Designing an antibody Fv against a mycobacterial OmpA-like domain

A lone phenylalanine on a proline-rich loop marks one edge of this site, which runs across a helix to a neighbouring strand. The target is the OmpA-like domain-containing protein of Mycobacterium heckeshornense.

Target: MPLPTTHVFHHPFQPHPRGHRTLKQGGLIHREHPTHITVNGYSDNTGDDAVNVSLSDNRANSVADFLIAKGVTGDRITAKGMGAANPVAGNDTPEGRARNRRVEIVVS

Starting design: VH: DVQLQESGPGLVKPSQSLSLTCSVTGYSITSWGRYNWIRQFPGNKLEWMGYINYEGNILYNPSLKNRVSITRDTSKNQFFLKLNSVTAEDTARYYCTRTRAAEHYWGQGTLVTVSA VL: DIVMTQSQKFMSTSVGDRVSITCKASQNVDNYLAWYQQKPGQSPKLLIYSVSLRYTGVPDRFTGSGSGTDFTLTINNMKSEDLADYFCQQNSNGLVTFGAGTKLELK

In silico complex, binder last:
């Protein structure tokens, strides 16, 4: 099995030339490869857990919307709201919380 | 093709519970997506009531003050709304919807009148 | 709680006109803003998502713009089939709220 490839986008994901180029350069928009794309959204640790799952799911779906608009078939995508799971930085500073508010794209 | 259809009583008495079923065809409710209840009042205002997603995670509109319950039966490919302690102000057209990223599917809606 | 305000409940217009419908959020919603169209007797239909992206099948005369708290749906070259109610909707905070709607009518 090939190793999963992960791409990280920080909130808010913006559909502008830089974001589009990153996804296209990573091959995620390329339609000739029958790969599965998992889009994991994350929040910081502030707020209610159920709201954070919904919020992070919205972030994941925003990236999924971009992929679908660029030709990725929706049945290749699964979006998940992970809430405050798997922090990449400390939640005790604004800078750390901003880094945790992110989307990870895993290609397998 | 994906279709959603609401069913349930069209008339409910005050203080009782409103119960609706959404039957989904053409797509499994365990596949990626959110399965929502949205109502539209006389005068056309829309209110999102909550969802159950493909993994079974639930979120409710806090304005409904815990009167709302959303559940599902994956073996029947159905999801459900229960709204407790209804009043005339709950009279609305109730829609079930499926959303997956930008893809949006809406049922036809069913009118529920709350009247003595 | 995020309130979405559509200050015009009704707008009178003519076929061929350029029409702009506004929506203001009570706080920053980033780009988590959508527009829905509802014709009489029908369910709402998604027109625009992420502020400016047209949903599949939506004609290019519909454009969305704005950022943060102030958003606009513009219909260029208004057609009779565009007479409908239009709702903005946000989902930036994990919850979903709609504007009260703007109804387009013929002059």
């Amino acid at each position: 099995m090939p190793l999963p490839t992960t791409h990280v986008f920080h909130h808010p994901f913006q559909p502008h030339p830089r974001g589009h180029r990153t996804l296209k350069q990573g091959g995620l928009i390329h339609r000739e490869h029958p790969t599965h794309i998992t889009v994991n959204g994350y929040s910081d640790n502030t707020g209610d857990d159920a709201v954070n799952v919904s919020l992070s799911d919205n972030r994941a779906n925003s990236v999924a919307d971009f992929l679908i608009a660029k030709g990725v078939t929706g049945d290749r995508i699964t979006a998940k709201g992970m809430g405050a799971a798997n922090p990449v930085a400390g939640n005790d500073t604004p800078e750390g919380r901003a880094r945790n508010r992110r989307v990870e794209i895993v290609v397998s | 093709d994906v279709q959603l259809q609401e069913s349930g009583p069209g008339l409910v008495k005050p203080s009782q519970s409103l119960s609706l079923t959404c039957s989904v065809t053409g797509y499994s409710i365990t596949s990626w997506g959110r399965y929502n209840w949205i109502r539209q009042f006389p005068g056309n205002k829309l209110e999102w009531m909550g969802y159950i997603n493909y993994e079974g995670n639930i979120l409710y509109n806090p304005s409904l003050k815990n009167r709302v319950s959303i559940t599902r039966d994956t073996s029947k490919n159905q999801f459900f709304l229960k709204l407790n302690s209804v009043t005339a102000e709950d009279t609305a057209r109730y829609y079930c919807t499926r959303t997956r990223a930008a893809e949006h599917y809406w049922g036809q809606g069913t009118l529920v009148t709350v009247s003595a | 709680d995020i309130v979405m305000t559509q200050s015009q409940k009704f707008m009178s217009t003519s076929v061929g006109d350029r029409v702009s419908i506004t929506c203001k959020a009570s706080q920053n919603v980033d780009n988590y803003l959508a527009w829905y169209q509802q014709k009489p007797g029908q369910s709402p239909k998604l027109l625009i998502y992420s502020v400016s992206l047209r949903y599949t099948g939506v004609p290019d005369r519909f454009t969305g713009s704005g950022s943060g708290t102030d958003f606009t749906l513009t219909i260029n070259n208004m057609k009779s089939e565009d007479l409908a109610d239009y709702f903005c909707q946000q989902n930036s905070n994990g919850l979903v709220t709609f504007g009260a709607g703007t109804k387009l009518e013929l002059k």

All structures and outcomes here are computed, and none is confirmed by experiment. Binder residues carry VH or VL, and all others belong to the target. Numbering is sequential along each chain. Each mutant is compared with the working design, the best so far, which changes only when replacements are carried forward.

1. Q: VH Y54 touches T78 and the A79 backbone, VL S50 grazes S62, and the VL G94 backbone hydrogen-bonds to S54. Is predicted binding up, down or flat after VH Y54->I, VL S50->R and VL G94->M? A: Down. VL R50 forms a salt bridge with D65, VH I54 meets K80 and VL M94 meets V51. Losing the old residues' hydrogen bonds may outweigh these gains.

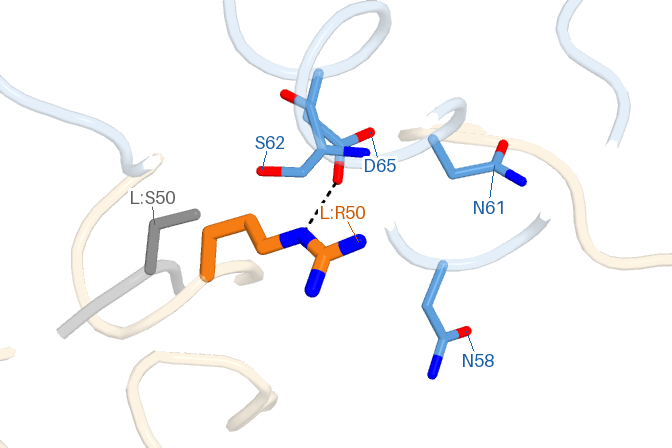
VL S50->R near S62 and D65, with the old side chain gray, the new one orange and target residues blue. Only one of the repeated predictions is pictured each time, with dashes for its possible hydrogen bonds; some don't hold up in repeat predictions, and the text doesn't count them.

2. Q: VH R100 rests against G74, VH H104 has no steady contact, and VL D30 touches H11 and P12. Would VH R100->I, VH H104->G and VL D30->E make a stronger or weaker candidate? A: Much weaker, the prediction suggests. No reliable pose emerges, so contacts cannot explain the loss.

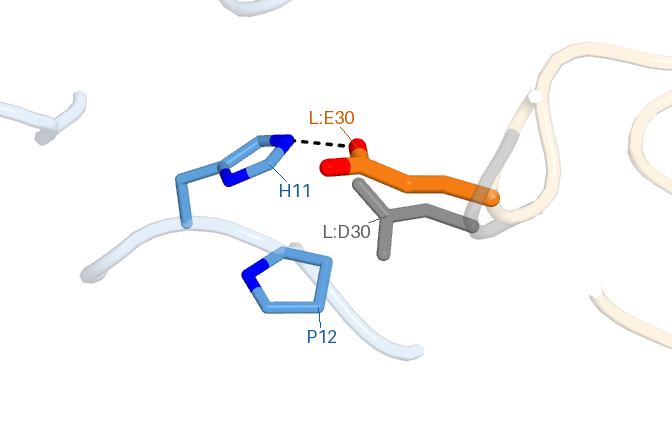
VL D30->E near H11 and P12.

3. Q: The VH A102 backbone hydrogen-bonds to D65, VH H104 lacks a target partner, and VL D30 touches H11 and P12. Is modelled binding preserved, improved or reduced following VH A102->S, VH H104->Y and VL D30->G? A: Improved, and all three are carried forward. VH S102 adds a hydrogen bond to D65, VH R100 pairs with D75, and the other new residues make no lasting contact. A hydroxyl suits a carboxylate, though its share of the gain is unknown.

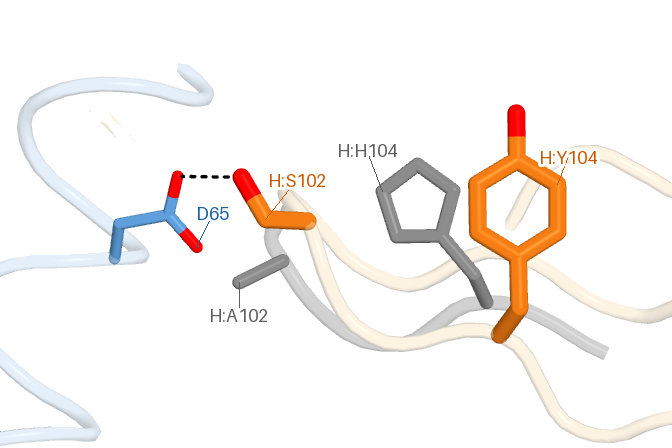
VH A102->S and VH H104->Y, with D65.

4. Q: VH W32 lies across A64, I68, I77, T78 and A79, VL Y32 meets N58, and VL N93 grazes S54 and N58. VH W32->V, VL Y32->T and VL N93->S would impair recognition: true? A: True, as predicted. The VL S93 backbone bonds to S54, but VH V32 reaches only T78 and VL T32 loses contact. Small side chains probably cannot cover what the rings cover.

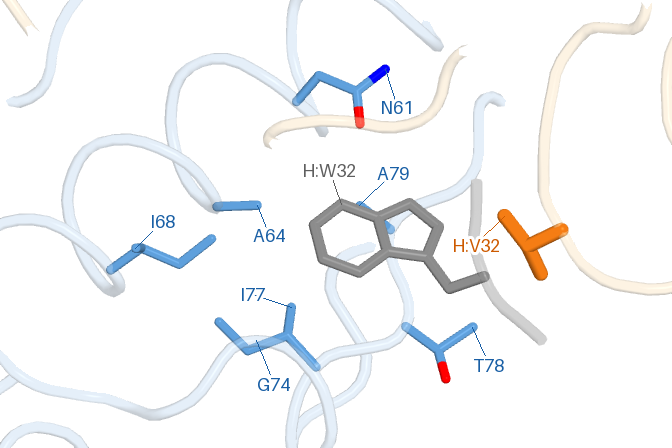
VH W32->V near A64, I68, I77, T78 and A79.

5. Q: VH R100 contacts G74 and D75, VH A101 fits against N61, A64 and D65, and VL Y32 meets N58. True or false: VH R100->T, VH A101->N and VL Y32->L change binding very little. A: False; computed binding deteriorates sharply. VL L32 touches N58 and S62, but VH T100 disengages and VH N101 keeps only N61, without the backbone bond. The lost salt bridge and poorer fit may both matter.

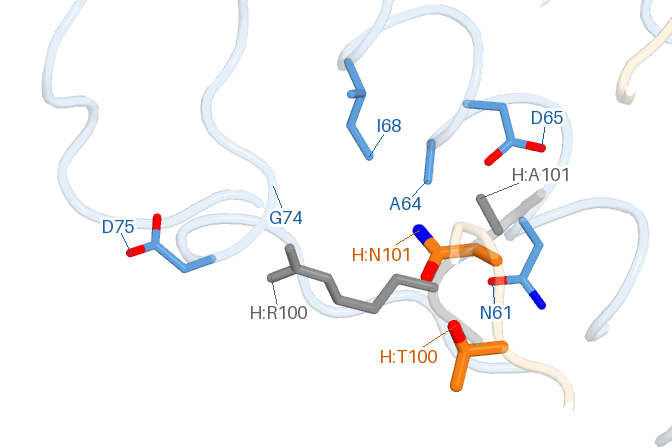
VH A101->N and VH R100->T near N61, D65 and D75.

6. Q: VL N91 and VL S92 both hydrogen-bond to N58 through their backbones. Which way does predicted binding move with VL N91->S and VL S92->E? A: Downward. VL S91 keeps its bond, while VL E92 only brushes N58. That lost bond, or added negative charge near an aspartate-bearing helix, may be responsible.

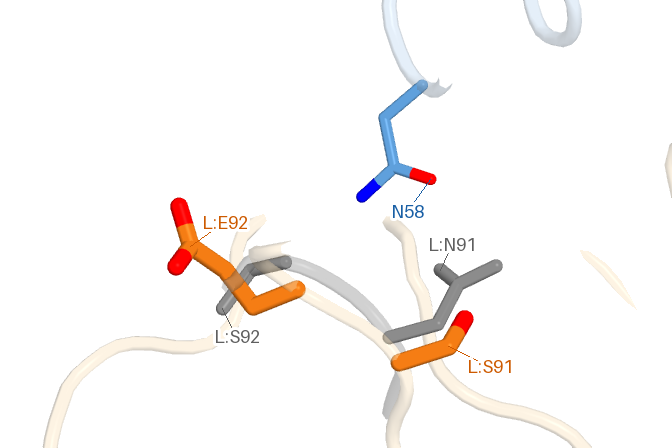
VL S92->E and VL N91->S near N58.

7. Q: VL Y32 leans on N58, and the framework residue VL Y49 on D65. Up, down or flat: expected binding after VL Y32->W and VL Y49->R? A: Up, and both join the working design. VL W32 spans N58 and S62, and VL R49 forms a salt bridge with D65. A broader ring and a complementary charge plausibly help, though neither is tested alone.

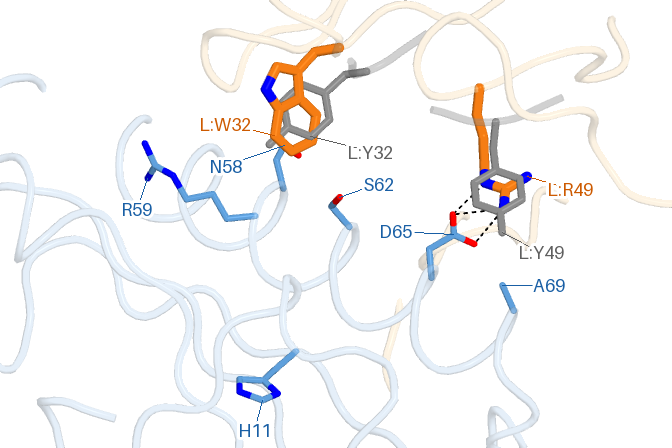
VL Y32->W and VL Y49->R near N58, S62 and D65.

8. Q: VH R34 pairs with D57 and hydrogen-bonds to S54 and N58, VH Y54 holds T78 and A79, and VH R100 pairs with D75. Would VH R34->Y, VH Y54->E and VH R100->Y give a stronger or weaker candidate? A: Far weaker, by prediction. The Fv cannot be placed confidently, perhaps because both aspartates lose their positive partners.

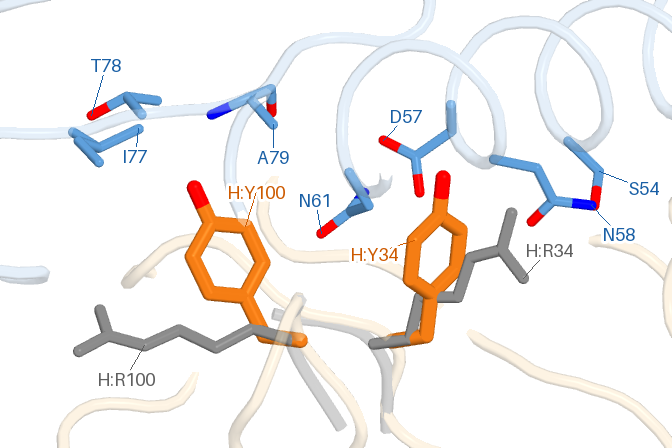
VH R34->Y and VH R100->Y laid onto the working design's pose, near D57, N58 and N61.

9. Q: VH N57 touches V53, and VL W32 covers N58 and S62. Is computed binding preserved, improved or reduced following VH N57->I and the reversion VL W32->Y? A: Reduced. Both positions keep their partners, and VL Y32 adds R59, so local contacts offer little explanation. Elsewhere VH Y54 lets go of T78 and A79, which may account for the drop.

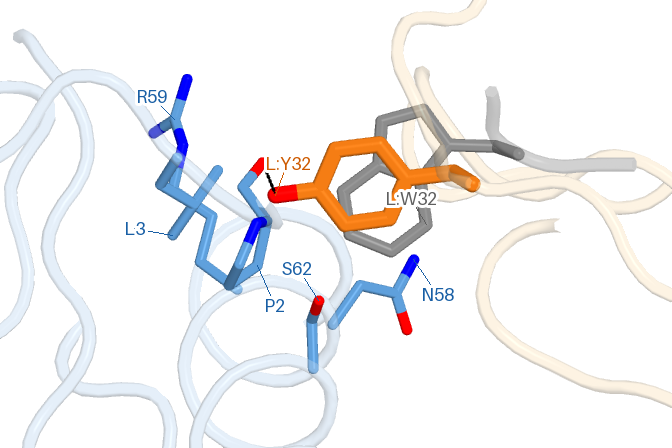
VL W32->Y near N58, R59 and S62.

10. Q: VH R34 engages S54, D57 and N58, VH Y54 holds T78 and A79, and VH A101 contacts N61, A64 and D65. VH R34->Y, VH Y54->K and VH A101->P would impair recognition: true? A: True, and the predicted loss is large. VH Y34 hydrogen-bonds to D57 and N61 but offers no charge, and VH K54 keeps only T78. VH P101, lacking an amide hydrogen, loses the backbone bond to N61. Each could contribute.

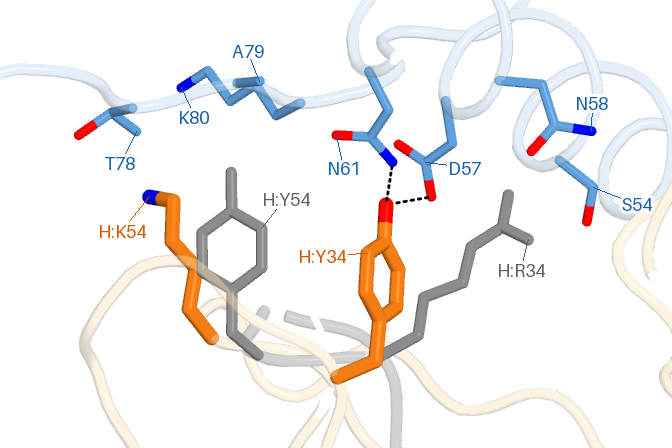
VH R34->Y and VH Y54->K near D57, N61, T78 and A79.

11. Q: VH Y54 holds T78 and A79, while the backbones of VL N91 and VL G94 bond to N58 and S54 respectively. True or false: VH Y54->T, VL N91->S and VL G94->H hardly change binding. A: False; modelled binding falls steeply. VL S91 keeps its bond, but VH T54 loses the strand and VL H94 trades S54 for V51. As in mutant 1, new packing seems a poor substitute for hydrogen bonds.

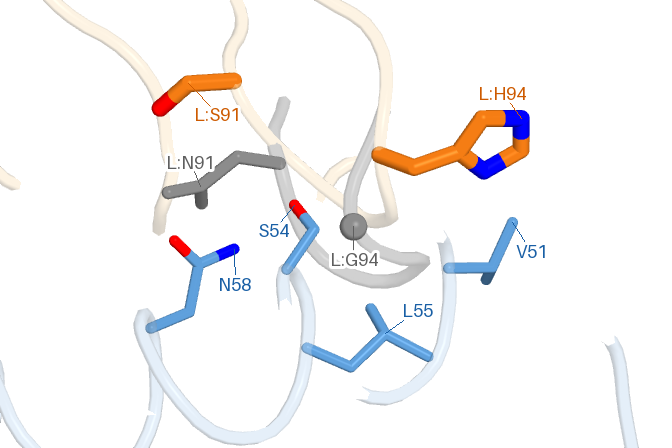
VL G94->H and VL N91->S near V51, S54 and N58.

12. Q: VH I58 grazes A50, VH R100 pairs with D75, and the VL N91 backbone bonds to N58. Which direction does expected binding take with VH I58->V, VH R100->S and VL N91->K? A: Downward. VH V58 still grazes A50, and VL K91 adds packing against N58. Likelier causes are the lost D75 salt bridge and VH W32 slipping off N61 and A64.

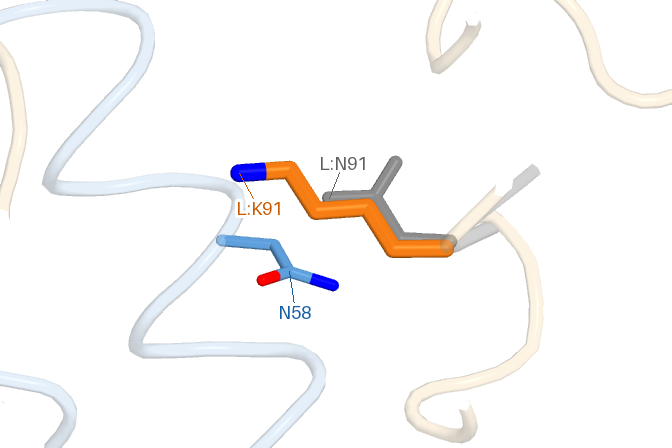
VL N91->K near N58.

13. Q: VH R100 pairs with D75, VH S102 hydrogen-bonds to D65, and VL S92 brushes L55. Up, down or flat: predicted binding after VH R100->I, VH S102->G and VL S92->V? A: Far down. There is no dependable pose to inspect, but removing two side chains that engage aspartates is a plausible cause.

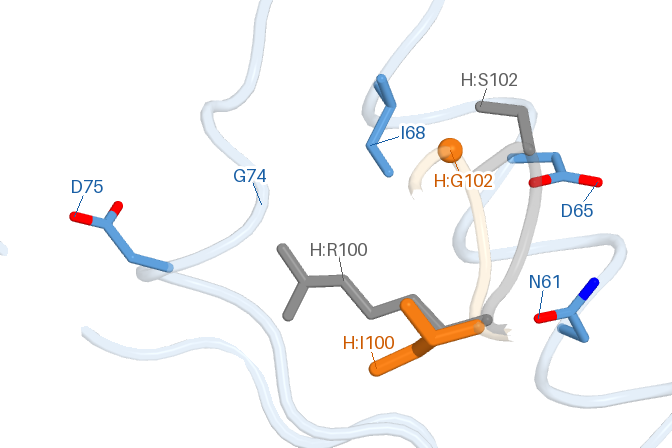
VH S102->G and VH R100->I near D65 and D75.

14. Q: VH R34, VH R100 and VL R49 form salt bridges with D57, D75 and D65 respectively. Would VH R34->H, VH R100->N and VL R49->D yield a stronger or weaker candidate? A: Much weaker, as modelled, with the pose left uncertain. These salt bridges are presumably lost, and VL D49 may repel D65.

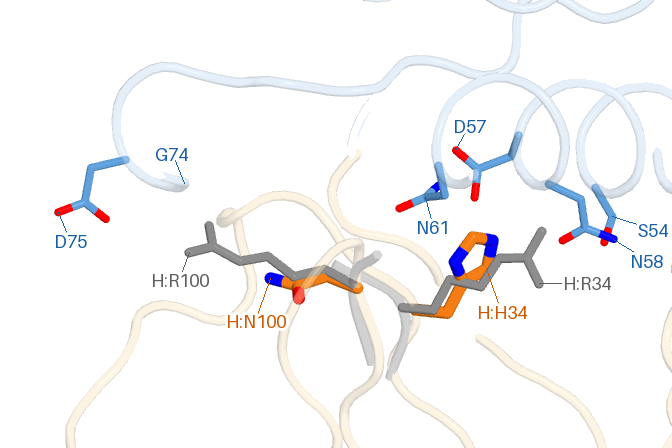
VH R34->H and VH R100->N laid onto the working design's pose, near D57 and D75.

15. Q: VH Y54 holds T78 and A79, VH N57 touches V53, and VH R100 pairs with D75. Is predicted binding preserved, improved or reduced following VH Y54->F, VH N57->D and VH R100->G? A: Greatly reduced. Without a trustworthy pose, the missing hydroxyl, the new acid and the lost arginine all remain suspects.

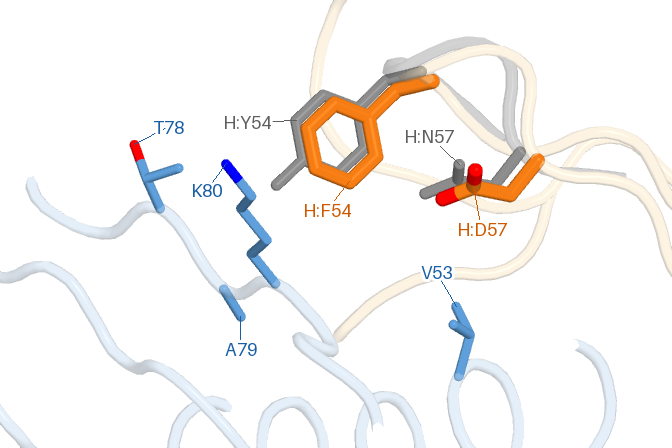
VH Y54->F and VH N57->D near V53, T78 and A79.

16. Q: VH Y35 and VH T99 make no steady target contact, and VL S92 brushes L55. VH Y35->Q, VH T99->D and VL S92->G would impair recognition: true? A: Not true; predicted recognition improves, and all three are kept. The new residues add no contacts. However, VH W32 leaves N61 and hydrogen-bonds to the G74 and I77 backbones, VL W32 gains R59, and VH R34 loses its bond to the S54 backbone. The benefit may be indirect, through altered loop shape.

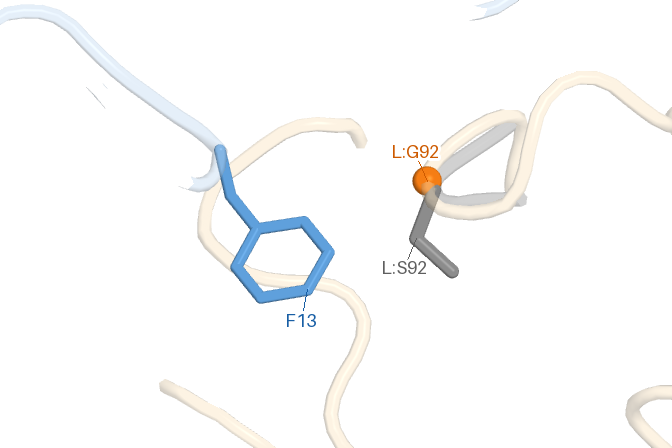
VL S92->G, with F13.

Mutant 16 is the best design overall, with a confidently modelled interface and far better predicted binding than the start. It carries VH Y35->Q, VH T99->D, VH A102->S, VH H104->Y, VL D30->G, VL Y32->W, VL Y49->R and VL S92->G.

Final design: VH: DVQLQESGPGLVKPSQSLSLTCSVTGYSITSWGRQNWIRQFPGNKLEWMGYINYEGNILYNPSLKNRVSITRDTSKNQFFLKLNSVTAEDTARYYCTRDRASEYYWGQGTLVTVSA VL: DIVMTQSQKFMSTSVGDRVSITCKASQNVGNWLAWYQQKPGQSPKLLIRSVSLRYTGVPDRFTGSGSGTDFTLTINNMKSEDLADYFCQQNGNGLVTFGAGTKLELK

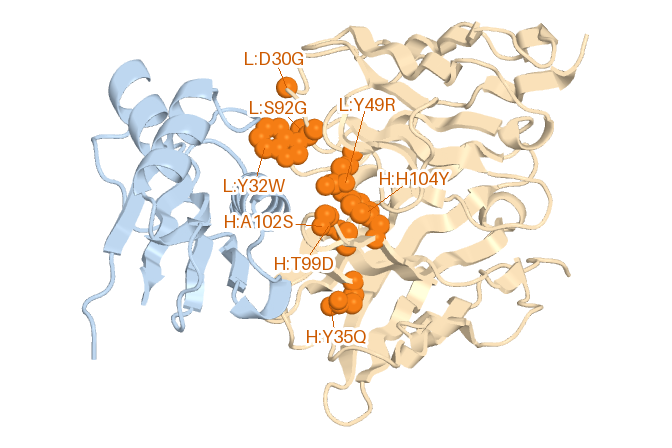
The final complex, with the target pale blue, the binder pale orange and side chains that differ from the start as orange spheres.

What does this target want? Replacements always come in groups here, so individual preferences are inferred. The predictions favor positive charge facing the helix aspartates, with VH R34 at D57 and VL R49 at D65. They also favor large aromatics: VH W32 across A64 and the strand from I77 to A79, VH Y54 at T78 and A79, and VL W32 between the F13 loop and N58, R59 and S62.

Close to the helix, they favor compact residues: VH A101, VL N91 and VL G94 make backbone hydrogen bonds, with VH S102 and VL G92 alongside. VH R100 also seems worth keeping, since every mutant replacing it fares worse, although its D75 salt bridge is not among the final contacts. The predictions argue against removing these arginines, shrinking the aromatics, adding bulk at VH A101 or VL G94, and pointing acidic side chains at the helix.